Researcher: This site on SycN, a type III secretion chaperone from Hyphomicrobiales, mixes greasy side chains with charged and polar ones. How does a nanobody cover the first kind while satisfying the second?

The target is: MAFSDRASQTIGLFAGSLGLSATPAADGSFSFAFERSGLLTLTASEDGERCLASLAKRPVRLDERVERRVIELAGPDPSTRRFLSAGLDRGGSVVVAVSIDDDELDLPILEACLQQLISAQSAIG

The starting nanobody is: QVQLQESGGGLVQPGGSLRLSCAASGSISKFYLMGWYRQDPGKGRELVALISSNGSTYYAGSVKGRFTISRDNAKNTVYLEMSSLKPEDTAVYYCNALLIDRSLNASEFWGQGTQVTVSS

Modeller: The structures here are computed, so every effect on binding is a prediction, not a measurement. Numbering runs sequentially along each chain, without an antibody scheme. Each step alters the reference, the best nanobody so far.

Researcher: What about threonine 57 to tyrosine, serine 103 to threonine and glutamate 108 to glutamine?

Modeller: Predicted affinity falls sharply. In CDR3, Glu108 hydrogen-bonds to target Ser119, while the other two only graze the target. The variant cannot be placed reliably, leaving the cause unclear.

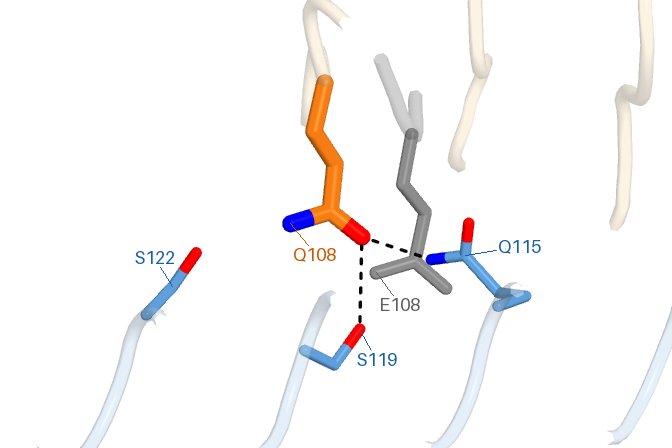
Glutamate 108 to glutamine near target Gln115 and Ser119, with the old side chain gray, the new orange and target residues blue. Here and below, any dashes link polar atoms that lie close in one sampled model; the description keeps to bonds found in a majority of the models.

Researcher: And serine 107 to aspartate?

Modeller: It is predicted to bind better and becomes the reference. The CDR3 serine has no lasting contact, whereas aspartate forms a salt bridge with target Arg36, which probably explains the gain.

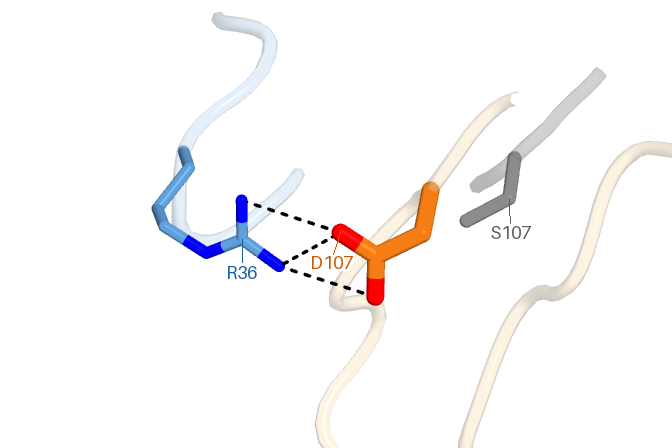
Serine 107 to aspartate beside target Arg36.

Researcher: Serine 56 to valine, tyrosine 58 to isoleucine and aspartate 107 to alanine?

Modeller: Modelled binding is far worse, with no dependable placement. In the reference, CDR2's Ser56 and Tyr58 rest against target Pro108, and the tyrosine also meets target Ile109. Alanine cannot keep the salt bridge, but any of the three replacements may contribute.

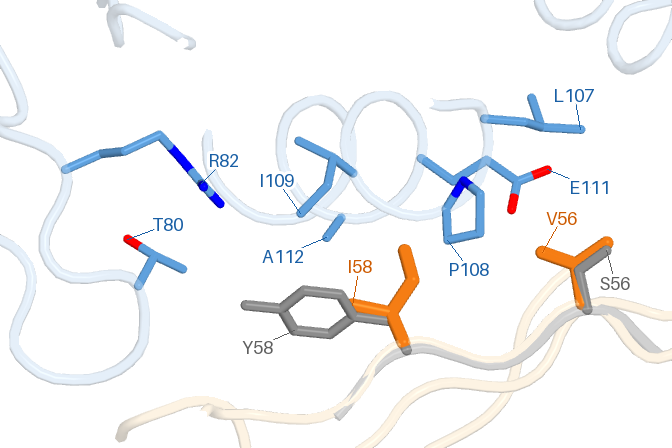
Tyrosine 58 to isoleucine and serine 56 to valine, overlaid on the reference pose near target Pro108 and Ile109.

Researcher: What of arginine 102 to alanine, leucine 104 to methionine and asparagine 105 to aspartate?

Modeller: Predicted affinity falls. Position 102 has no steady contact either way, and methionine keeps leucine's contacts with target Leu18, Phe34 and Glu35. Asp105 turns a hydrogen bond with target Arg36 into a salt bridge but sits near the negative Glu35, so repulsion may outweigh attraction.

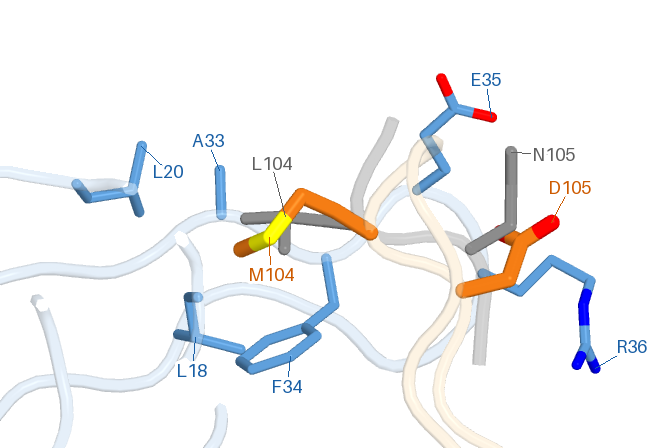
Leucine 104 to methionine and asparagine 105 to aspartate, with target Leu18, Phe34, Glu35 and Arg36.

Researcher: Lysine 30 to valine, threonine 57 to isoleucine and leucine 104 to methionine?

Modeller: Predicted affinity rises, and all three carry forward. Met104 now reaches target Leu20 as well as Leu18 and Phe34, and binder Ala106 joins that greasy patch. Position 30 still lacks a steady contact, and 57 only brushes target Pro108. Fuller hydrophobic coverage may help, though no replacement is isolated.

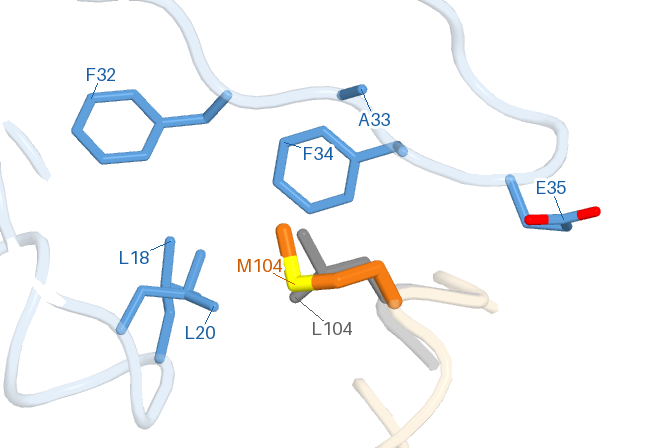
Leucine 104 to methionine among target Leu18, Leu20 and Phe34.

Researcher: How about leucine 50 to glycine with serine 52 to leucine?

Modeller: The pair is predicted to bind far worse, and its position on the target is uncertain. Glycine removes the CDR2 side chain lying against target Ala112, while leucine adds greasy bulk where serine skims the target's charged Glu111. Either could disturb the fit.

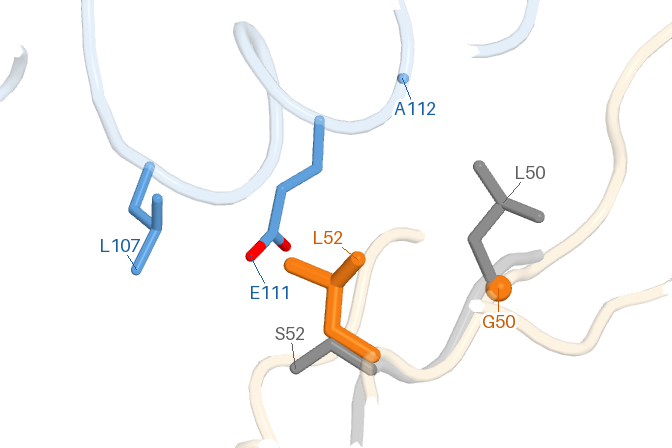
Leucine 50 to glycine and serine 52 to leucine, overlaid on the reference pose near target Glu111 and Ala112.

Researcher: Leucine 98 to isoleucine?

Modeller: Computed affinity falls steeply. This CDR3 residue trades target Ile118 for Gln115, and binder Ile100 loses target Phe34, although other contacts appear. Branching nearer the backbone may shift the loop, so shape seems to matter even between isomers.

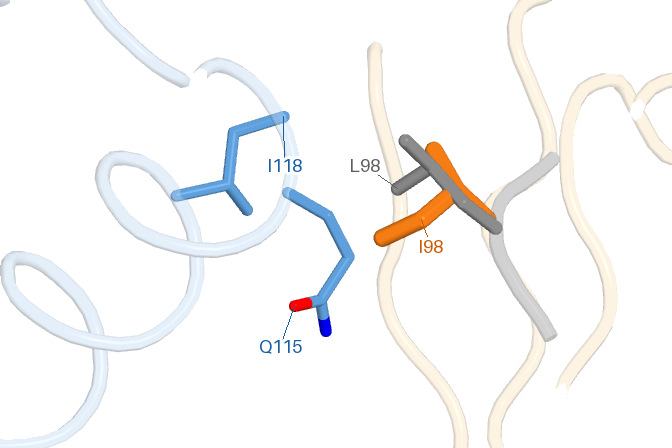
Leucine 98 to isoleucine beside target Gln115 and Ile118.

Researcher: Asparagine 54 to valine with methionine 104 to leucine?

Modeller: Predicted binding is essentially unchanged, so the reference stays. Position 54 gives up only faint contacts. Leu104 keeps target Phe34 but loses Leu18 and Leu20, which cautions against crediting methionine alone for the earlier gain.

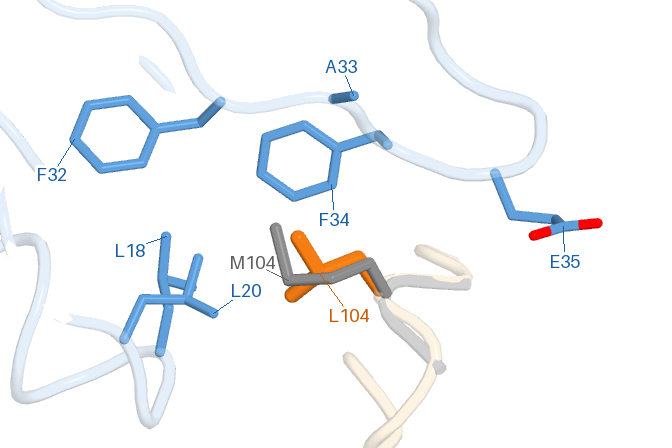
Methionine 104 to leucine among target Leu18, Leu20 and Phe34.

Researcher: And leucine 50 to asparagine with asparagine 54 to glycine?

Modeller: This design is predicted to bind better and takes over as the reference. Asn50 has less contact with target Ala112 than leucine does, and Gly54 has no stable partner. Binder Leu98 regains target Gln115, while framework Tyr37 loses contacts. These changes do not readily explain the improvement.

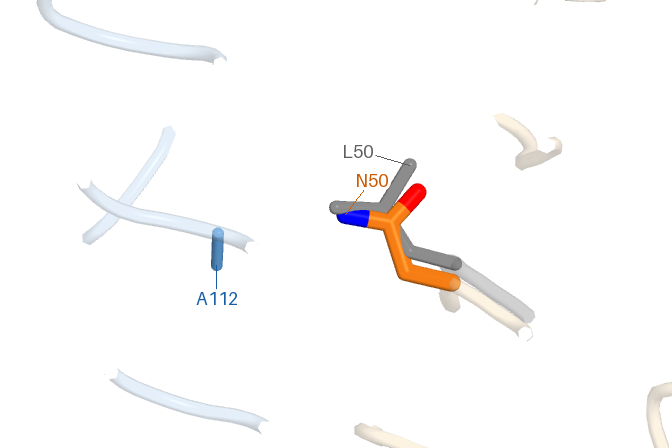
Leucine 50 to asparagine beside target Ala112.

Researcher: What does leucine 33 to asparagine do?

Modeller: Expected affinity falls. In CDR1, leucine lies against target Glu111 and Gln115; asparagine instead hydrogen-bonds to the Glu111 backbone. Framework Arg45 and Leu47 also lose their backbone bonds to target Ser79, suggesting that the leucine helps seat the whole nanobody.

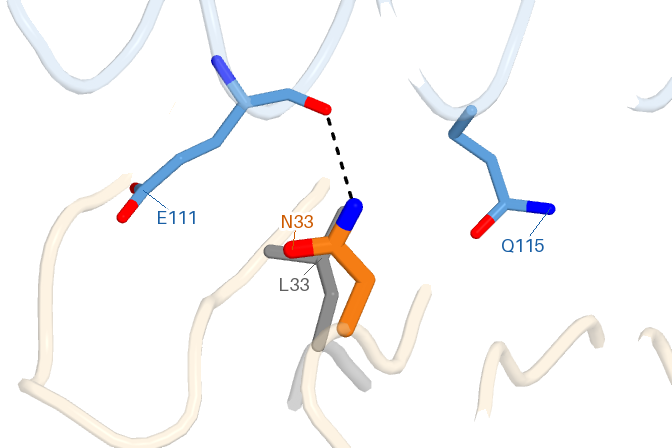
Leucine 33 to asparagine near target Glu111 and Gln115.

Researcher: Methionine 104 to glycine and asparagine 105 to serine?

Modeller: That step is predicted to bind much worse. Hydrogen bonds to the target's Glu35 backbone and Arg36 survive, but both positions lose their packing. Uncovering target Leu18, Leu20 and Phe34 is a likely cost, though serine may share the blame.

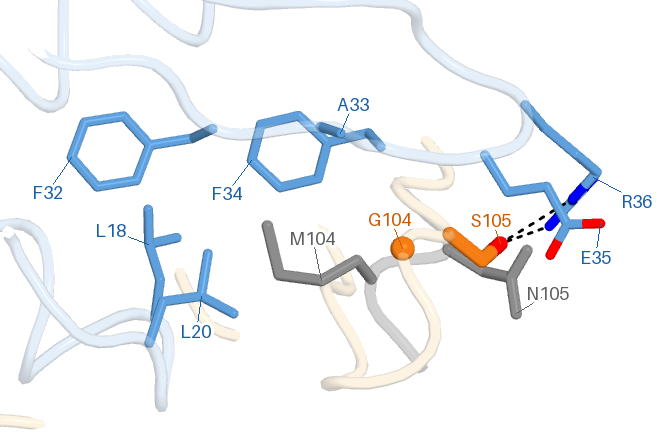
Methionine 104 to glycine and asparagine 105 to serine, with target Leu18, Leu20, Phe34, Glu35 and Arg36.

Researcher: Tyrosine 32 to phenylalanine with leucine 33 to isoleucine?

Modeller: Modelled affinity falls. Phenylalanine preserves the ring's contacts but, lacking the hydroxyl, loses the hydrogen bond to target Ser17. Isoleucine keeps target Glu111 and misses Gln115. Either loss could matter.

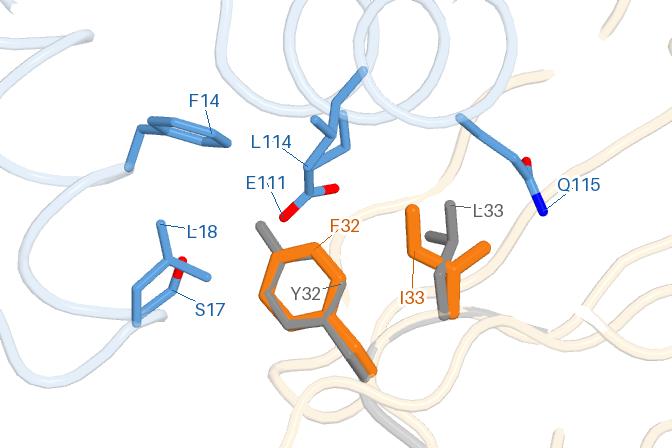
Tyrosine 32 to phenylalanine and leucine 33 to isoleucine, near target Ser17, Leu18, Glu111 and Gln115.

Researcher: What about leucine 33 to lysine and isoleucine 100 to phenylalanine?

Modeller: Predicted binding is far worse, and no trustworthy complex emerges. Ile100 normally nestles against target Leu18 and Phe34, where a ring may be too bulky. Lysine also puts a charge where Leu33 supplies nonpolar packing, so the effects cannot be separated.

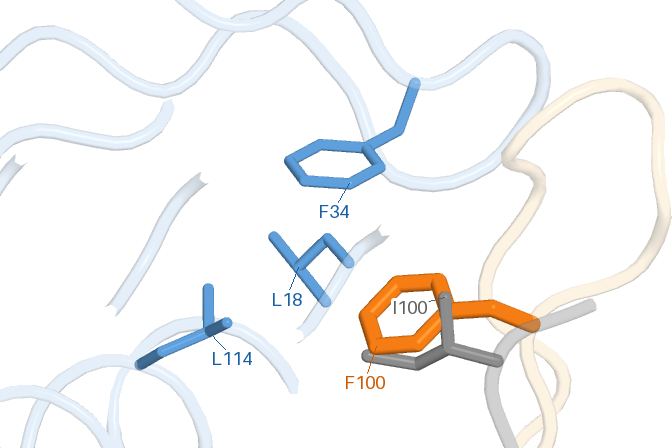
Isoleucine 100 to phenylalanine among target Leu18, Phe34 and Leu114.

Researcher: Serine 56 to proline?

Modeller: It is expected to bind worse. Proline keeps target Leu107 and adds Pro108, but forfeits serine's hydrogen bond to target Glu111. The extra packing apparently fails to repay that loss, or the ring constrains CDR2 unfavorably.

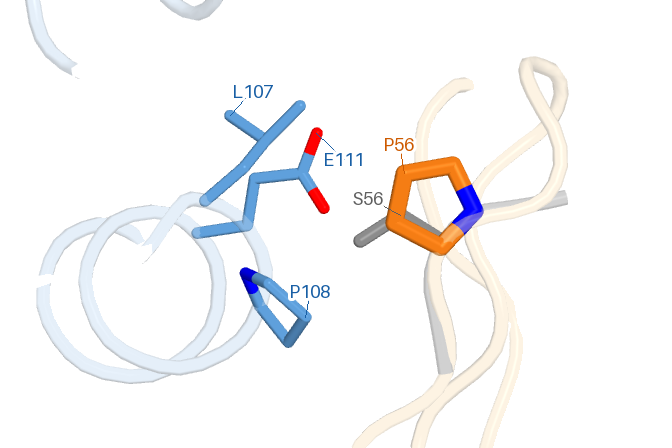
Serine 56 to proline beside target Leu107, Pro108 and Glu111.

Researcher: Tyrosine 58 to arginine, serine 103 to arginine and asparagine 105 to aspartate?

Modeller: Predicted affinity falls a long way. Arg103 and Asp105 gain salt bridges to target Glu35 and Arg36, respectively, but Arg58, still touching target Ile109, approaches the target's positive Arg82. Repulsion and the cost of stripping water from charges may overwhelm those bridges.

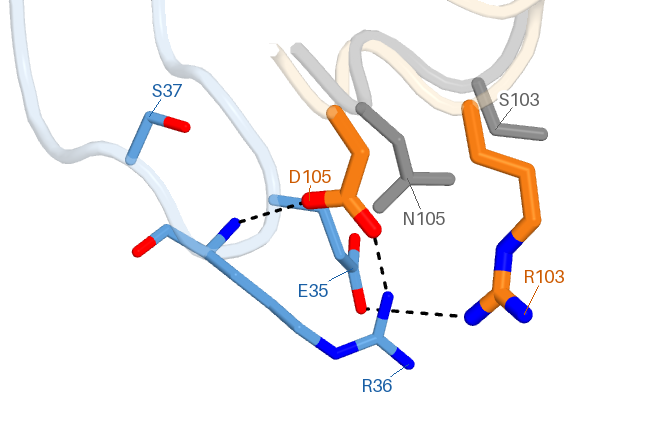
Serine 103 to arginine and asparagine 105 to aspartate, near target Glu35 and Arg36.

Researcher: And serine 56 to glycine with isoleucine 100 to glycine?

Modeller: The variant is predicted to bind far worse and cannot be positioned with confidence. It lacks both the hydroxyl facing target Glu111 and the side chain covering target Leu18 and Phe34. Glycines may also loosen both loops.

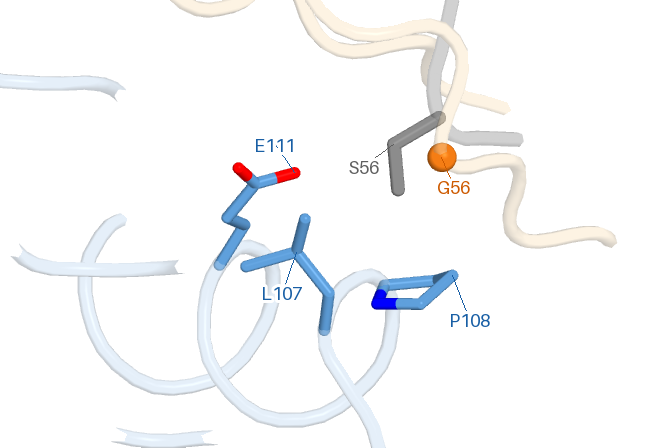
Serine 56 to glycine near target Leu107, Pro108 and Glu111.

Researcher: Which design is best overall?

Modeller: The reference carrying Val30, Asn50, Gly54, Ile57, Met104 and Asp107. It is predicted to bind far better than the start, with a confidently modelled interface.

Its sequence is: QVQLQESGGGLVQPGGSLRLSCAASGSISVFYLMGWYRQDPGKGRELVANISSGGSIYYAGSVKGRFTISRDNAKNTVYLEMSSLKPEDTAVYYCNALLIDRSMNADEFWGQGTQVTVSS

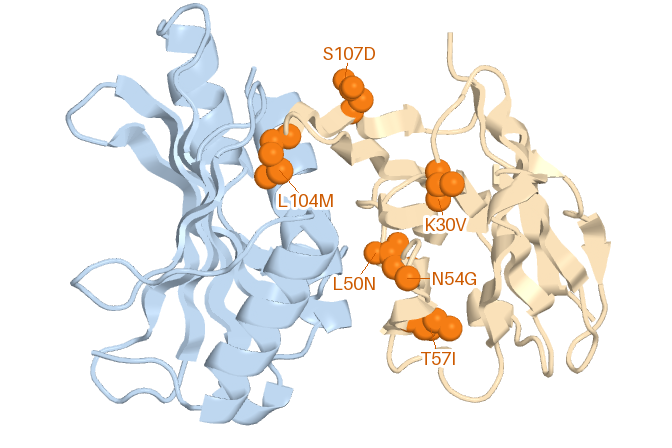
The whole final complex, with the target pale blue, the binder pale orange and side chains that differ from the start as orange spheres.

Researcher: So what does this target want from a binder?

Modeller: The predictions favor aliphatic side chains over target Leu18 and Phe34: isoleucine at 100 and methionine, or perhaps leucine, at 104. They prefer leucines at 33 and 98 against the target helix bearing Gln115. Around these, binder Asp107 pairs with target Arg36, binder Tyr32 and Ser56 offer hydroxyls to target Ser17 and Glu111, binder Tyr58 covers target Ile109, and the framework backbone holds target Ser79.

They argue against isoleucine at 98, asparagine at 33 and proline at 56. Less certainly, since those replacements come in groups, they disfavor glycine at 100 or 104 and new charges beside like charges on the target, even when a salt bridge comes with them.